# Tuning a minibinder against a bacterial SnoaL-like protein

The surface this binder covered on its target, a bacterial SnoaL-like domain-containing protein, was mostly helical, with a short strand and some loop at the margins. It ran from a patch of aliphatic side chains, past a tyrosine, to a charged edge of glutamate and arginine.

Target sequence: MDAREFAGAWAKAWNAHDLDALLAHFTDDVVFTSPVAAQLIGTAVIRGKDALRAYWSEGLRRIPDLRFEVVGVYSGVDTVVINYRNQKGGLVNEVLHFDGPLVREGHGTYLGDFTNPAGAKD

Starting binder, 88 residues: GPEELFQEAKDALMKMVRTGDYSEAALKVLRSKFANYVEAIKGNDAELRKGLRKLERIRAQLEAEGQEDGSFIAFLMAMWLKQLLAQQ

Co-folded model of the target and the binder:
Amino acid sequence: MDAREFAGAWAKAWNAHDLDALLAHFTDDVVFTSPVAAQLIGTAVIRGKDALRAYWSEGLRRIPDLRFEVVGVYSGVDTVVINYRNQKGGLVNEVLHFDGPLVREGHGTYLGDFTNPAGAKD
Amino acid sequence: GPEELFQEAKDALMKMVRTGDYSEAALKVLRSKFANYVEAIKGNDAELRKGLRKLERIRAQLEAEGQEDGSFIAFLMAMWLKQLLAQQ
Repeated sequence: MDAREFAGAWAKAWNAHDLDALLAHFTDDVVFTSPVAAQLIGTAVIRGKDALRAYWSEGLRRIPDLRFEVVGVYSGVDTVVINYRNQKGGLVNEVLHFDGPLVREGHGTYLGDFTNPAGAKD
Repeated sequence: GPEELFQEAKDALMKMVRTGDYSEAALKVLRSKFANYVEAIKGNDAELRKGLRKLERIRAQLEAEGQEDGSFIAFLMAMWLKQLLAQQ
């Protein structure tokens, strides 16, 4: 899949708050990391679709106007990085590593130092 | 015991809420206190479920008080226990 085509589908799913569409891109044994989760969850890792769904569902509940606008898309070896601007103008990168057509490992990243779990940098 | 360790973690969280200090240093103190509690109860389903109920009450209370950052931290603490339950 072309990296820009994937990024478009990814952002569309996020903007529709469609967790089913998002999780369909992942392997069942997906590993996902977030700086917020890393500060409190022992191994800093969210494992599997069920845990990831719970994490993202809570995020969407807390941020009902969550929206991403794609700024740039980077391609690497089995890797796509999506840089987008969130609803508050903050820059976020999603680093996605593929195993064939599906993402097996993902990393949410934020511009600058992350010292507040809920994006209180606004 | 586990109850004392939970209280130490709760006190650390409530200090963060009261002072508004969500710095990396404050989070490290909380994580350290909560990790001690987790170590004491991991492998014990009844204790894990009890801790989960207590954390959900804390999360709900903080949310009702408008303490969004504190509420989210309590959610993450609960999620750690949920992942341990899923592994058993």

All structures and outcomes here were computed rather than measured, so real binding may differ.

At the start, binder helix 4 laid F72, I73, F75, L76, M79 and W80 across this surface. Helix 2 flanked it near target L40, and helix 3 approached target R61. Each round made substitutions in the parent, meaning the best binder up to that point.

## Round 1: F34L and L76M

The variant with F34L and L76M gave a large gain in predicted affinity. In helix 2, F34 had made no lasting contact, whereas leucine reached target I41. In helix 4, methionine at 76 kept target Y55 and traded L40 for A37 and I41.

Both changes brought aliphatic side chains against target I41, so this round alone could not divide the credit. The variant became the parent.

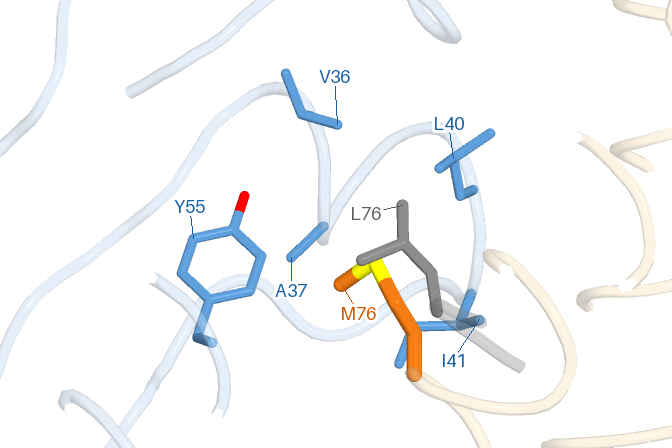
L76M beside target V36, A37, L40, I41 and Y55, with the old side chain gray, the new one orange and target residues blue. Each close-up shows one of several predicted models, with close polar atoms joined by dashes; a bond that most other predictions lack is treated as absent in the text.

## Round 2: M76L

The complex bearing M76L was likely tighter than the parent's. The restored leucine regained target L40 while holding I41 and Y55, suggesting that its branched tip suited this hydrophobic patch better than flexible methionine.

This new parent differed from the start only by F34L, which identified that substitution as the source of the earlier gain.

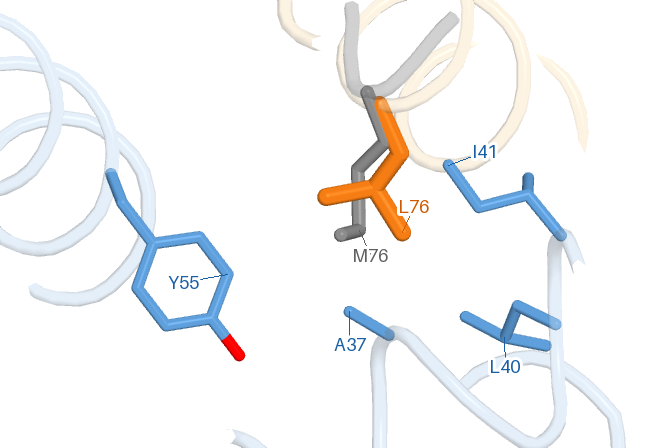
M76L beside target A37, L40, I41 and Y55.

## Round 3: R59Y and M79L

What R59Y and M79L did to predicted binding was strengthen it. In helix 3, R59 had held a positive charge near target R61. Tyrosine removed that likely repulsion, hydrogen-bonded to target E58 and R61, and rested against E58. In helix 4, leucine at 79 kept target Y55 and shifted from I46 to A51.

Either substitution could have helped, and the gain came despite binder E63 now sitting near the like charge of target E58. Both were carried forward.

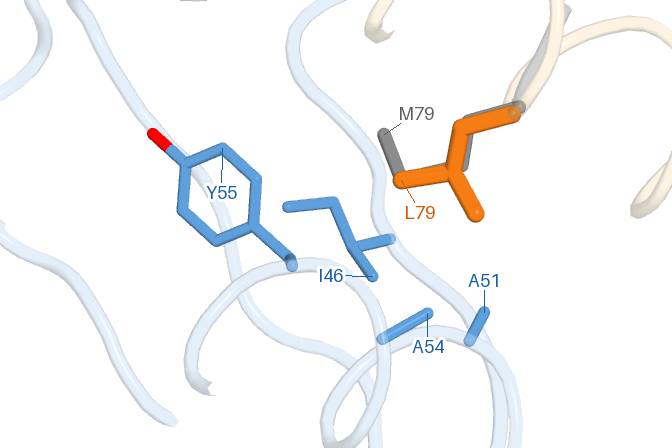
M79L beside target I46, A51, A54 and Y55.

## Round 4: P2A

P2A was expected to leave binding about as it was. Neither proline nor alanine at this helix 1 position engaged the target. A new contact between binder L27 and target P117 made no evident difference, and the parent stayed.

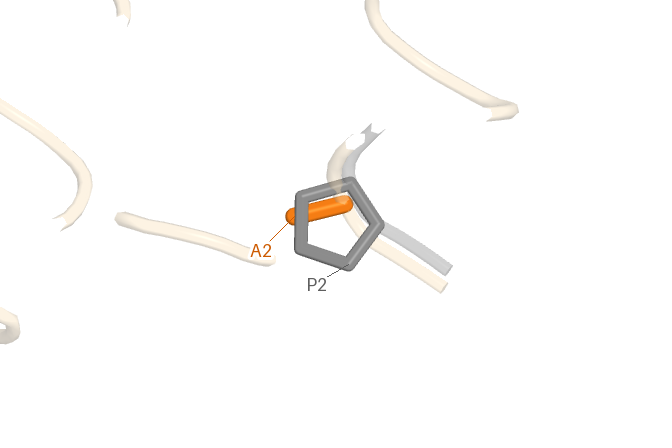
P2A, with no target residue close enough to draw.

## Round 5: Y59A and L79H

The modelled outcome of Y59A with L79H was a less stable complex. Alanine gave up the tyrosine's hydrogen bonds to target E58 and R61. Histidine at 79 touched target I46 and A51 and hydrogen-bonded to the A51 backbone, but lost Y55. Target R62 also switched its salt bridge from binder E63 to E68.

The losses at either substituted position could explain the decline, and the parent was kept.

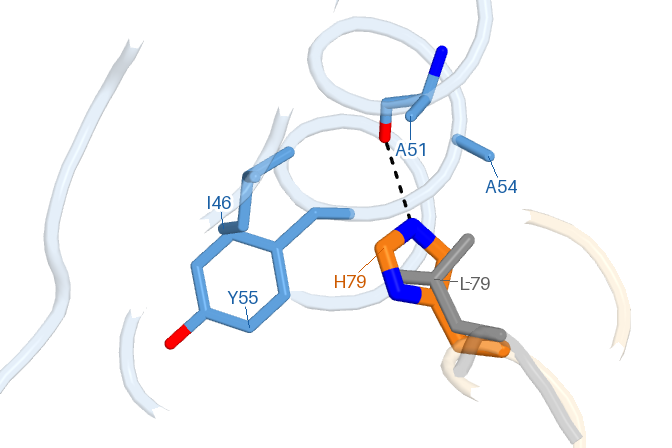
L79H beside target I46, A51, A54 and Y55.

## Round 6: E63K and L76R

The variant with E63K and L76R showed a large loss of predicted affinity. It could not be placed reliably on the target, so only the parent's contacts offered clues.

E63 in helix 3 had formed salt bridges with target R61 and R62, which lysine would probably repel. L76 had nestled among target A37, L40, I41 and Y55, where burying an arginine should be costly. Neither substitution was kept.

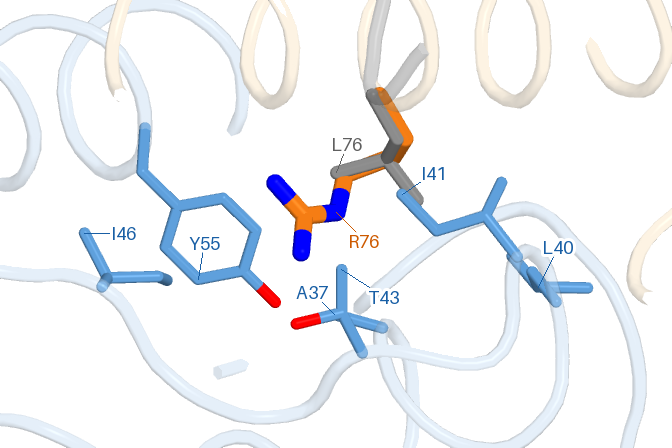
L76R, with the variant laid onto the parent's pose, beside target A37, L40, I41, T43, I46 and Y55.

## Round 7: L34Y and E68W

With L34Y and E68W, the complex was likely looser than the parent's. Tyrosine at 34 lost the contact with target I41. Position 68 in helix 4 kept its hydrogen bond to target R62, which used the binder backbone and needed no particular side chain.

Since phenylalanine at 34 had also failed to engage, a poor aromatic fit there was plausible, though a cost from E68W could not be excluded. The parent stood.

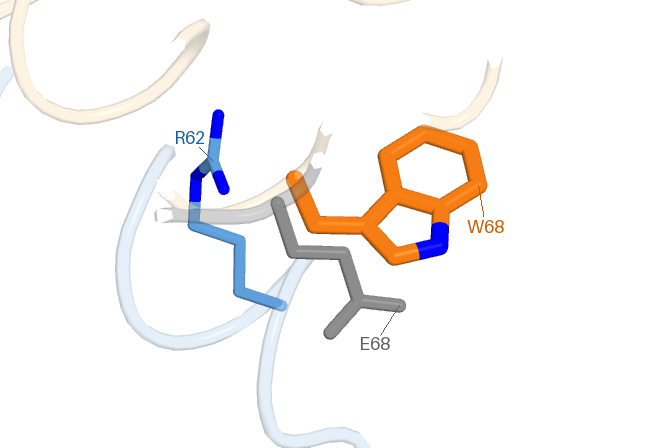
E68W beside target R62.

## Round 8: F75M

What F75M did to computed binding was weaken it sharply. Methionine at this helix 4 position touched the same target residues, Y55 and E58. Elsewhere, target R62 lost its bonds to binder E63 and S71 and paired with D69, while binder F72 picked up target Y55.

The local contacts did not explain so large a drop. Perhaps the flat, rigid ring filled the space better and held the helix in register. The parent kept F75.

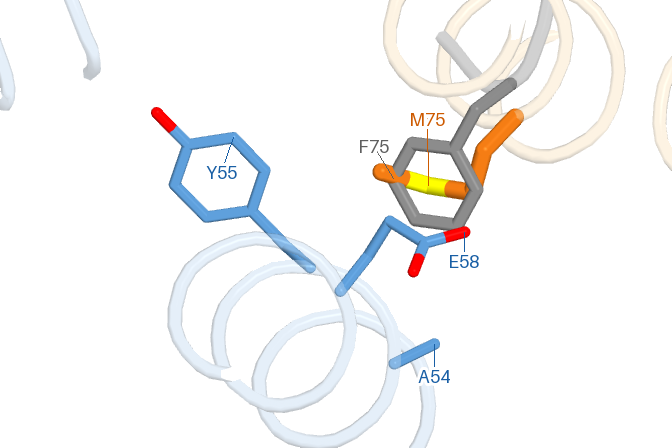
F75M beside target A54, Y55 and E58.

## Round 9: D69L and L76W

D69L with L76W was expected to weaken binding. Position 69 in helix 4 touched target A118 either way. Tryptophan at 76 reached further, to target S34 and I46, but lost L40. Nearby, binder F75 gained target A54 and binder F72 lost target E58.

The bulky indole may have nudged its neighbours out of place, although it was not tested alone. The parent was retained.

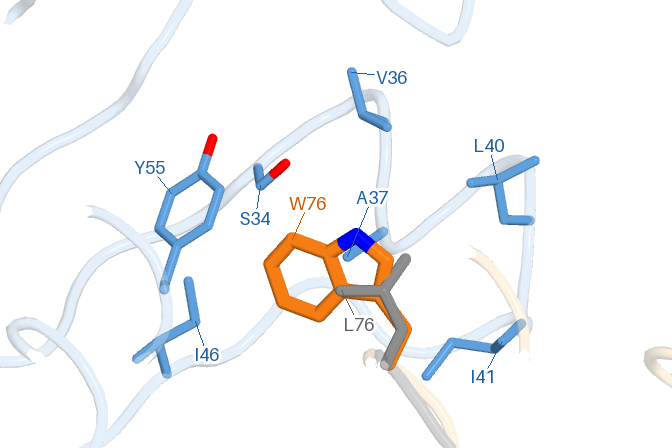
L76W beside target S34, V36, A37, L40, I41, I46 and Y55.

## Round 10: L79W and Q83E

The predicted outcome of L79W and Q83E was a destabilized complex. Like histidine before it, tryptophan at 79 gained target I46 and a hydrogen bond to the A51 backbone while losing Y55. One turn along helix 4, glutamate at 83 kept target A51 but lost I46 and the hydrogen bond to the R47 backbone.

Glutamine's amide can donate a hydrogen bond and a charged glutamate cannot, which probably explained that lost bond. Both substitutions were dropped.

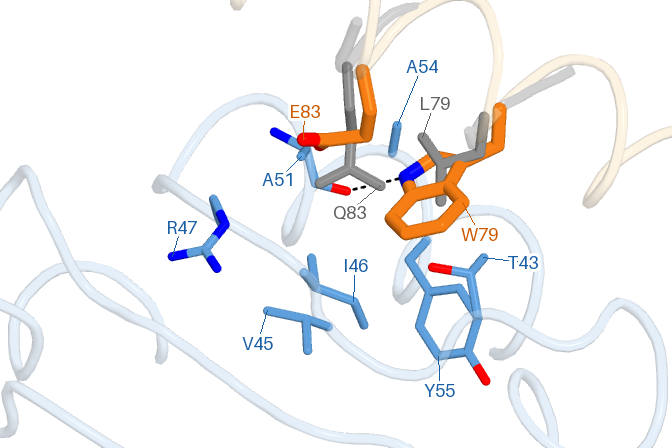
L79W and Q83E beside target T43, V45, I46, R47, A51, A54 and Y55.

## Round 11: L76I

The L76I variant lost predicted affinity. Isoleucine kept target A37, I41 and Y55 but no longer met L40, just as with methionine. Moving the branch closer to the backbone apparently spoiled the fit, even at the same size and similar hydrophobicity. Leucine stayed.

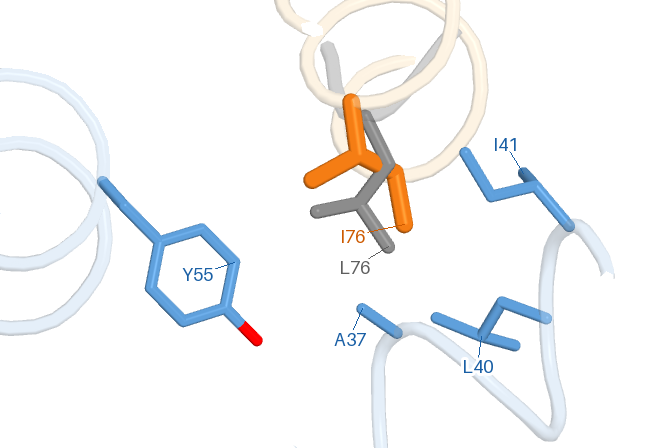
L76I beside target A37, L40, I41 and Y55.

## Round 12: F72Y and Q87D

The complex carrying F72Y and Q87D was likely about as tight as the parent's. Tyrosine at 72 preserved the ring's contacts with target L40, E58 and R62, and its hydroxyl added no hydrogen bond. At the end of helix 4, Q87D removed only a glancing contact with target R47. The parent was unchanged.

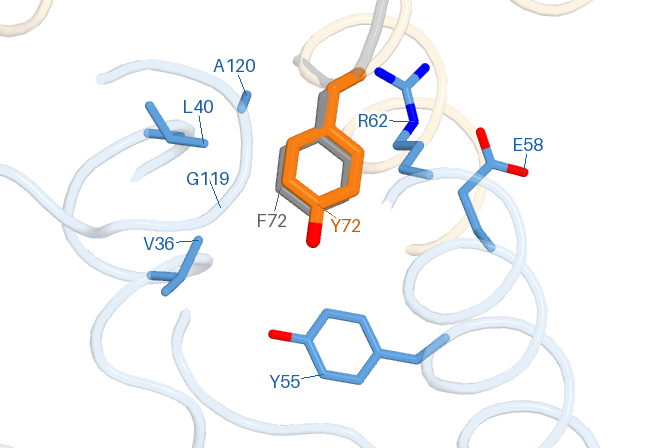
F72Y beside target V36, L40, Y55, E58, R62, G119 and A120.

## Round 13: F75Y and L79H

What F75Y and L79H did to predicted binding was weaken it greatly. No trustworthy bound arrangement emerged, leaving the new contacts unknown.

In the parent, both positions had leaned against target Y55, so adding polar groups there may have stripped them of water without adequate compensation. L79H had already appeared in a weaker variant, but neither substitution was isolated, and neither was kept.

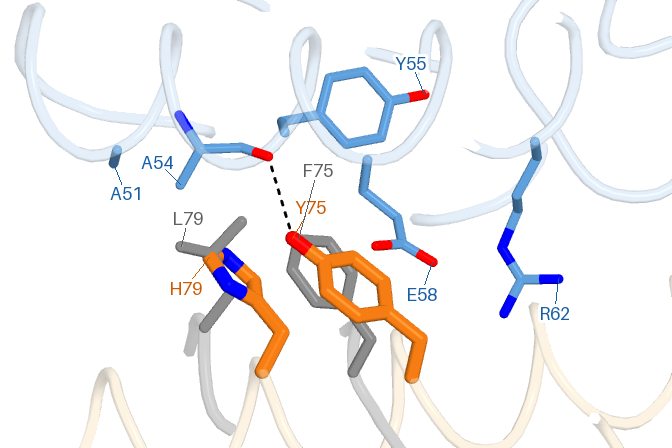
F75Y and L79H beside target A51, A54, Y55, E58 and R62.

## Round 14: A9L and W80H

A9L with W80H was expected to leave binding essentially as it was. Position 9 in helix 1 stayed out of the interface. Histidine at 80 kept target T43 and released I41, which binder M77 now touched, possibly making up for the smaller ring. The parent remained.

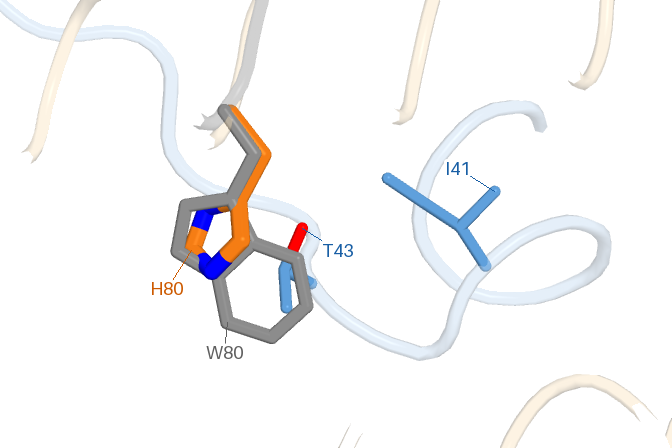
W80H beside target I41 and T43.

## Round 15: L30W and F72Y

The computed outcome of L30W and F72Y was a complex of about the same stability. In helix 2, L30 had only grazed target L40, whereas tryptophan hydrogen-bonded to its backbone. Tyrosine at 72 kept the ring's contacts and added target K121. These additions brought no evident benefit and were not carried forward.

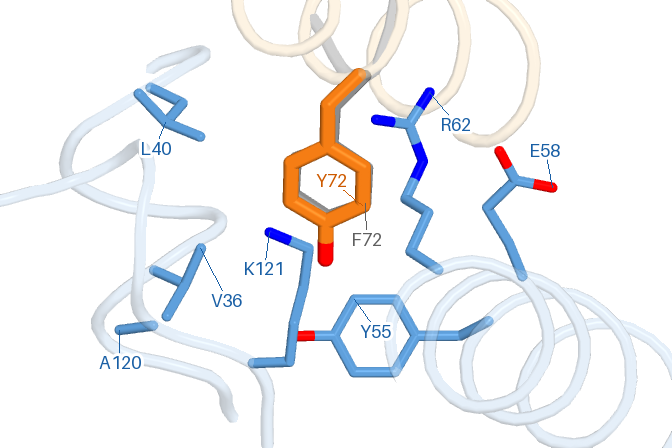
F72Y beside target V36, L40, Y55, E58, R62, A120 and K121.

## Round 16: L30W and I73N

The variant with L30W and I73N suffered a large loss of predicted affinity. Tryptophan again bonded to the backbone of target L40, and binder R31 also met that residue. In helix 4, however, I73 had rested against target L40, while asparagine only skimmed L40 and I41.

Because L30W had been tolerated alongside F72Y, the likelier cause was replacing a hydrophobic side chain at 73 with a polar one. The parent was kept.

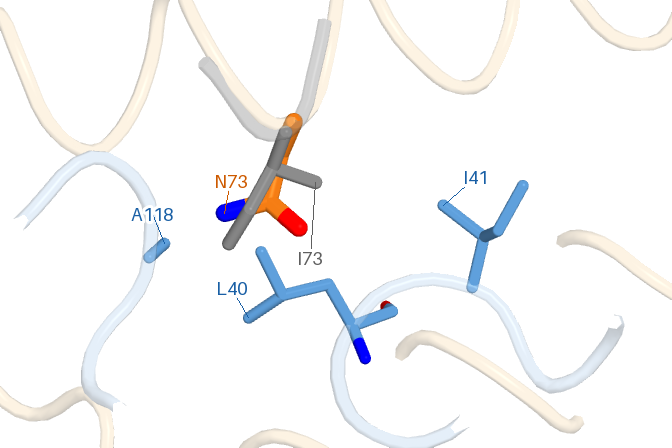
I73N beside target L40, I41 and A118.

## The best design and what the target wants

The best design was the round 3 variant, carrying F34L, R59Y and M79L, and it was predicted to bind far better than the start.

Final sequence: GPEELFQEAKDALMKMVRTGDYSEAALKVLRSKLANYVEAIKGNDAELRKGLRKLERIYAQLEAEGQEDGSFIAFLMALWLKQLLAQQ

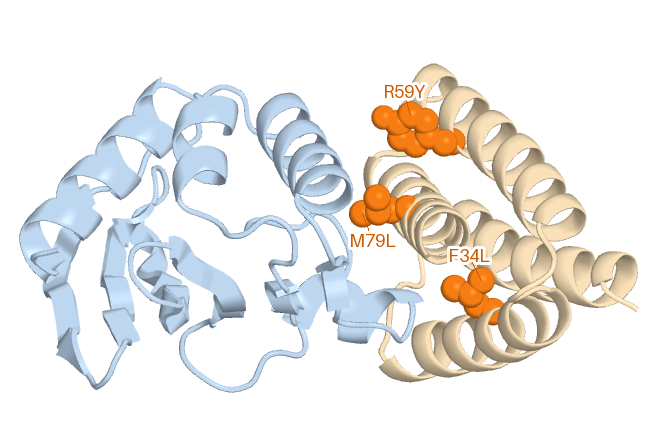
The whole final complex, with the target pale blue, the binder pale orange and the side chains that differ from the start as orange spheres.

The predictions favored a closely fitted hydrophobic face over target L40, I41 and Y55. The clearest evidence supported leucine at binder positions 34 and 76 and phenylalanine at 75. Paired substitutions also pointed to isoleucine at 73 and leucine at 79.

Around that core, again on paired evidence, they favored tyrosine at 59 facing target E58 and R61, glutamate at 63 facing target R61 and R62, and glutamine at 83 for the backbone of target R47. Binder positions 2, 9, 30, 72, 80 and 87 tolerated the substitutions tried.

The predictions argued against positive charge near the target's arginines, polar groups in the hydrophobic core, and aromatic rings at 34, 76 or 79. Within the core, shape appeared to matter alongside hydrophobicity, since even L76I and F75M weakened predicted binding.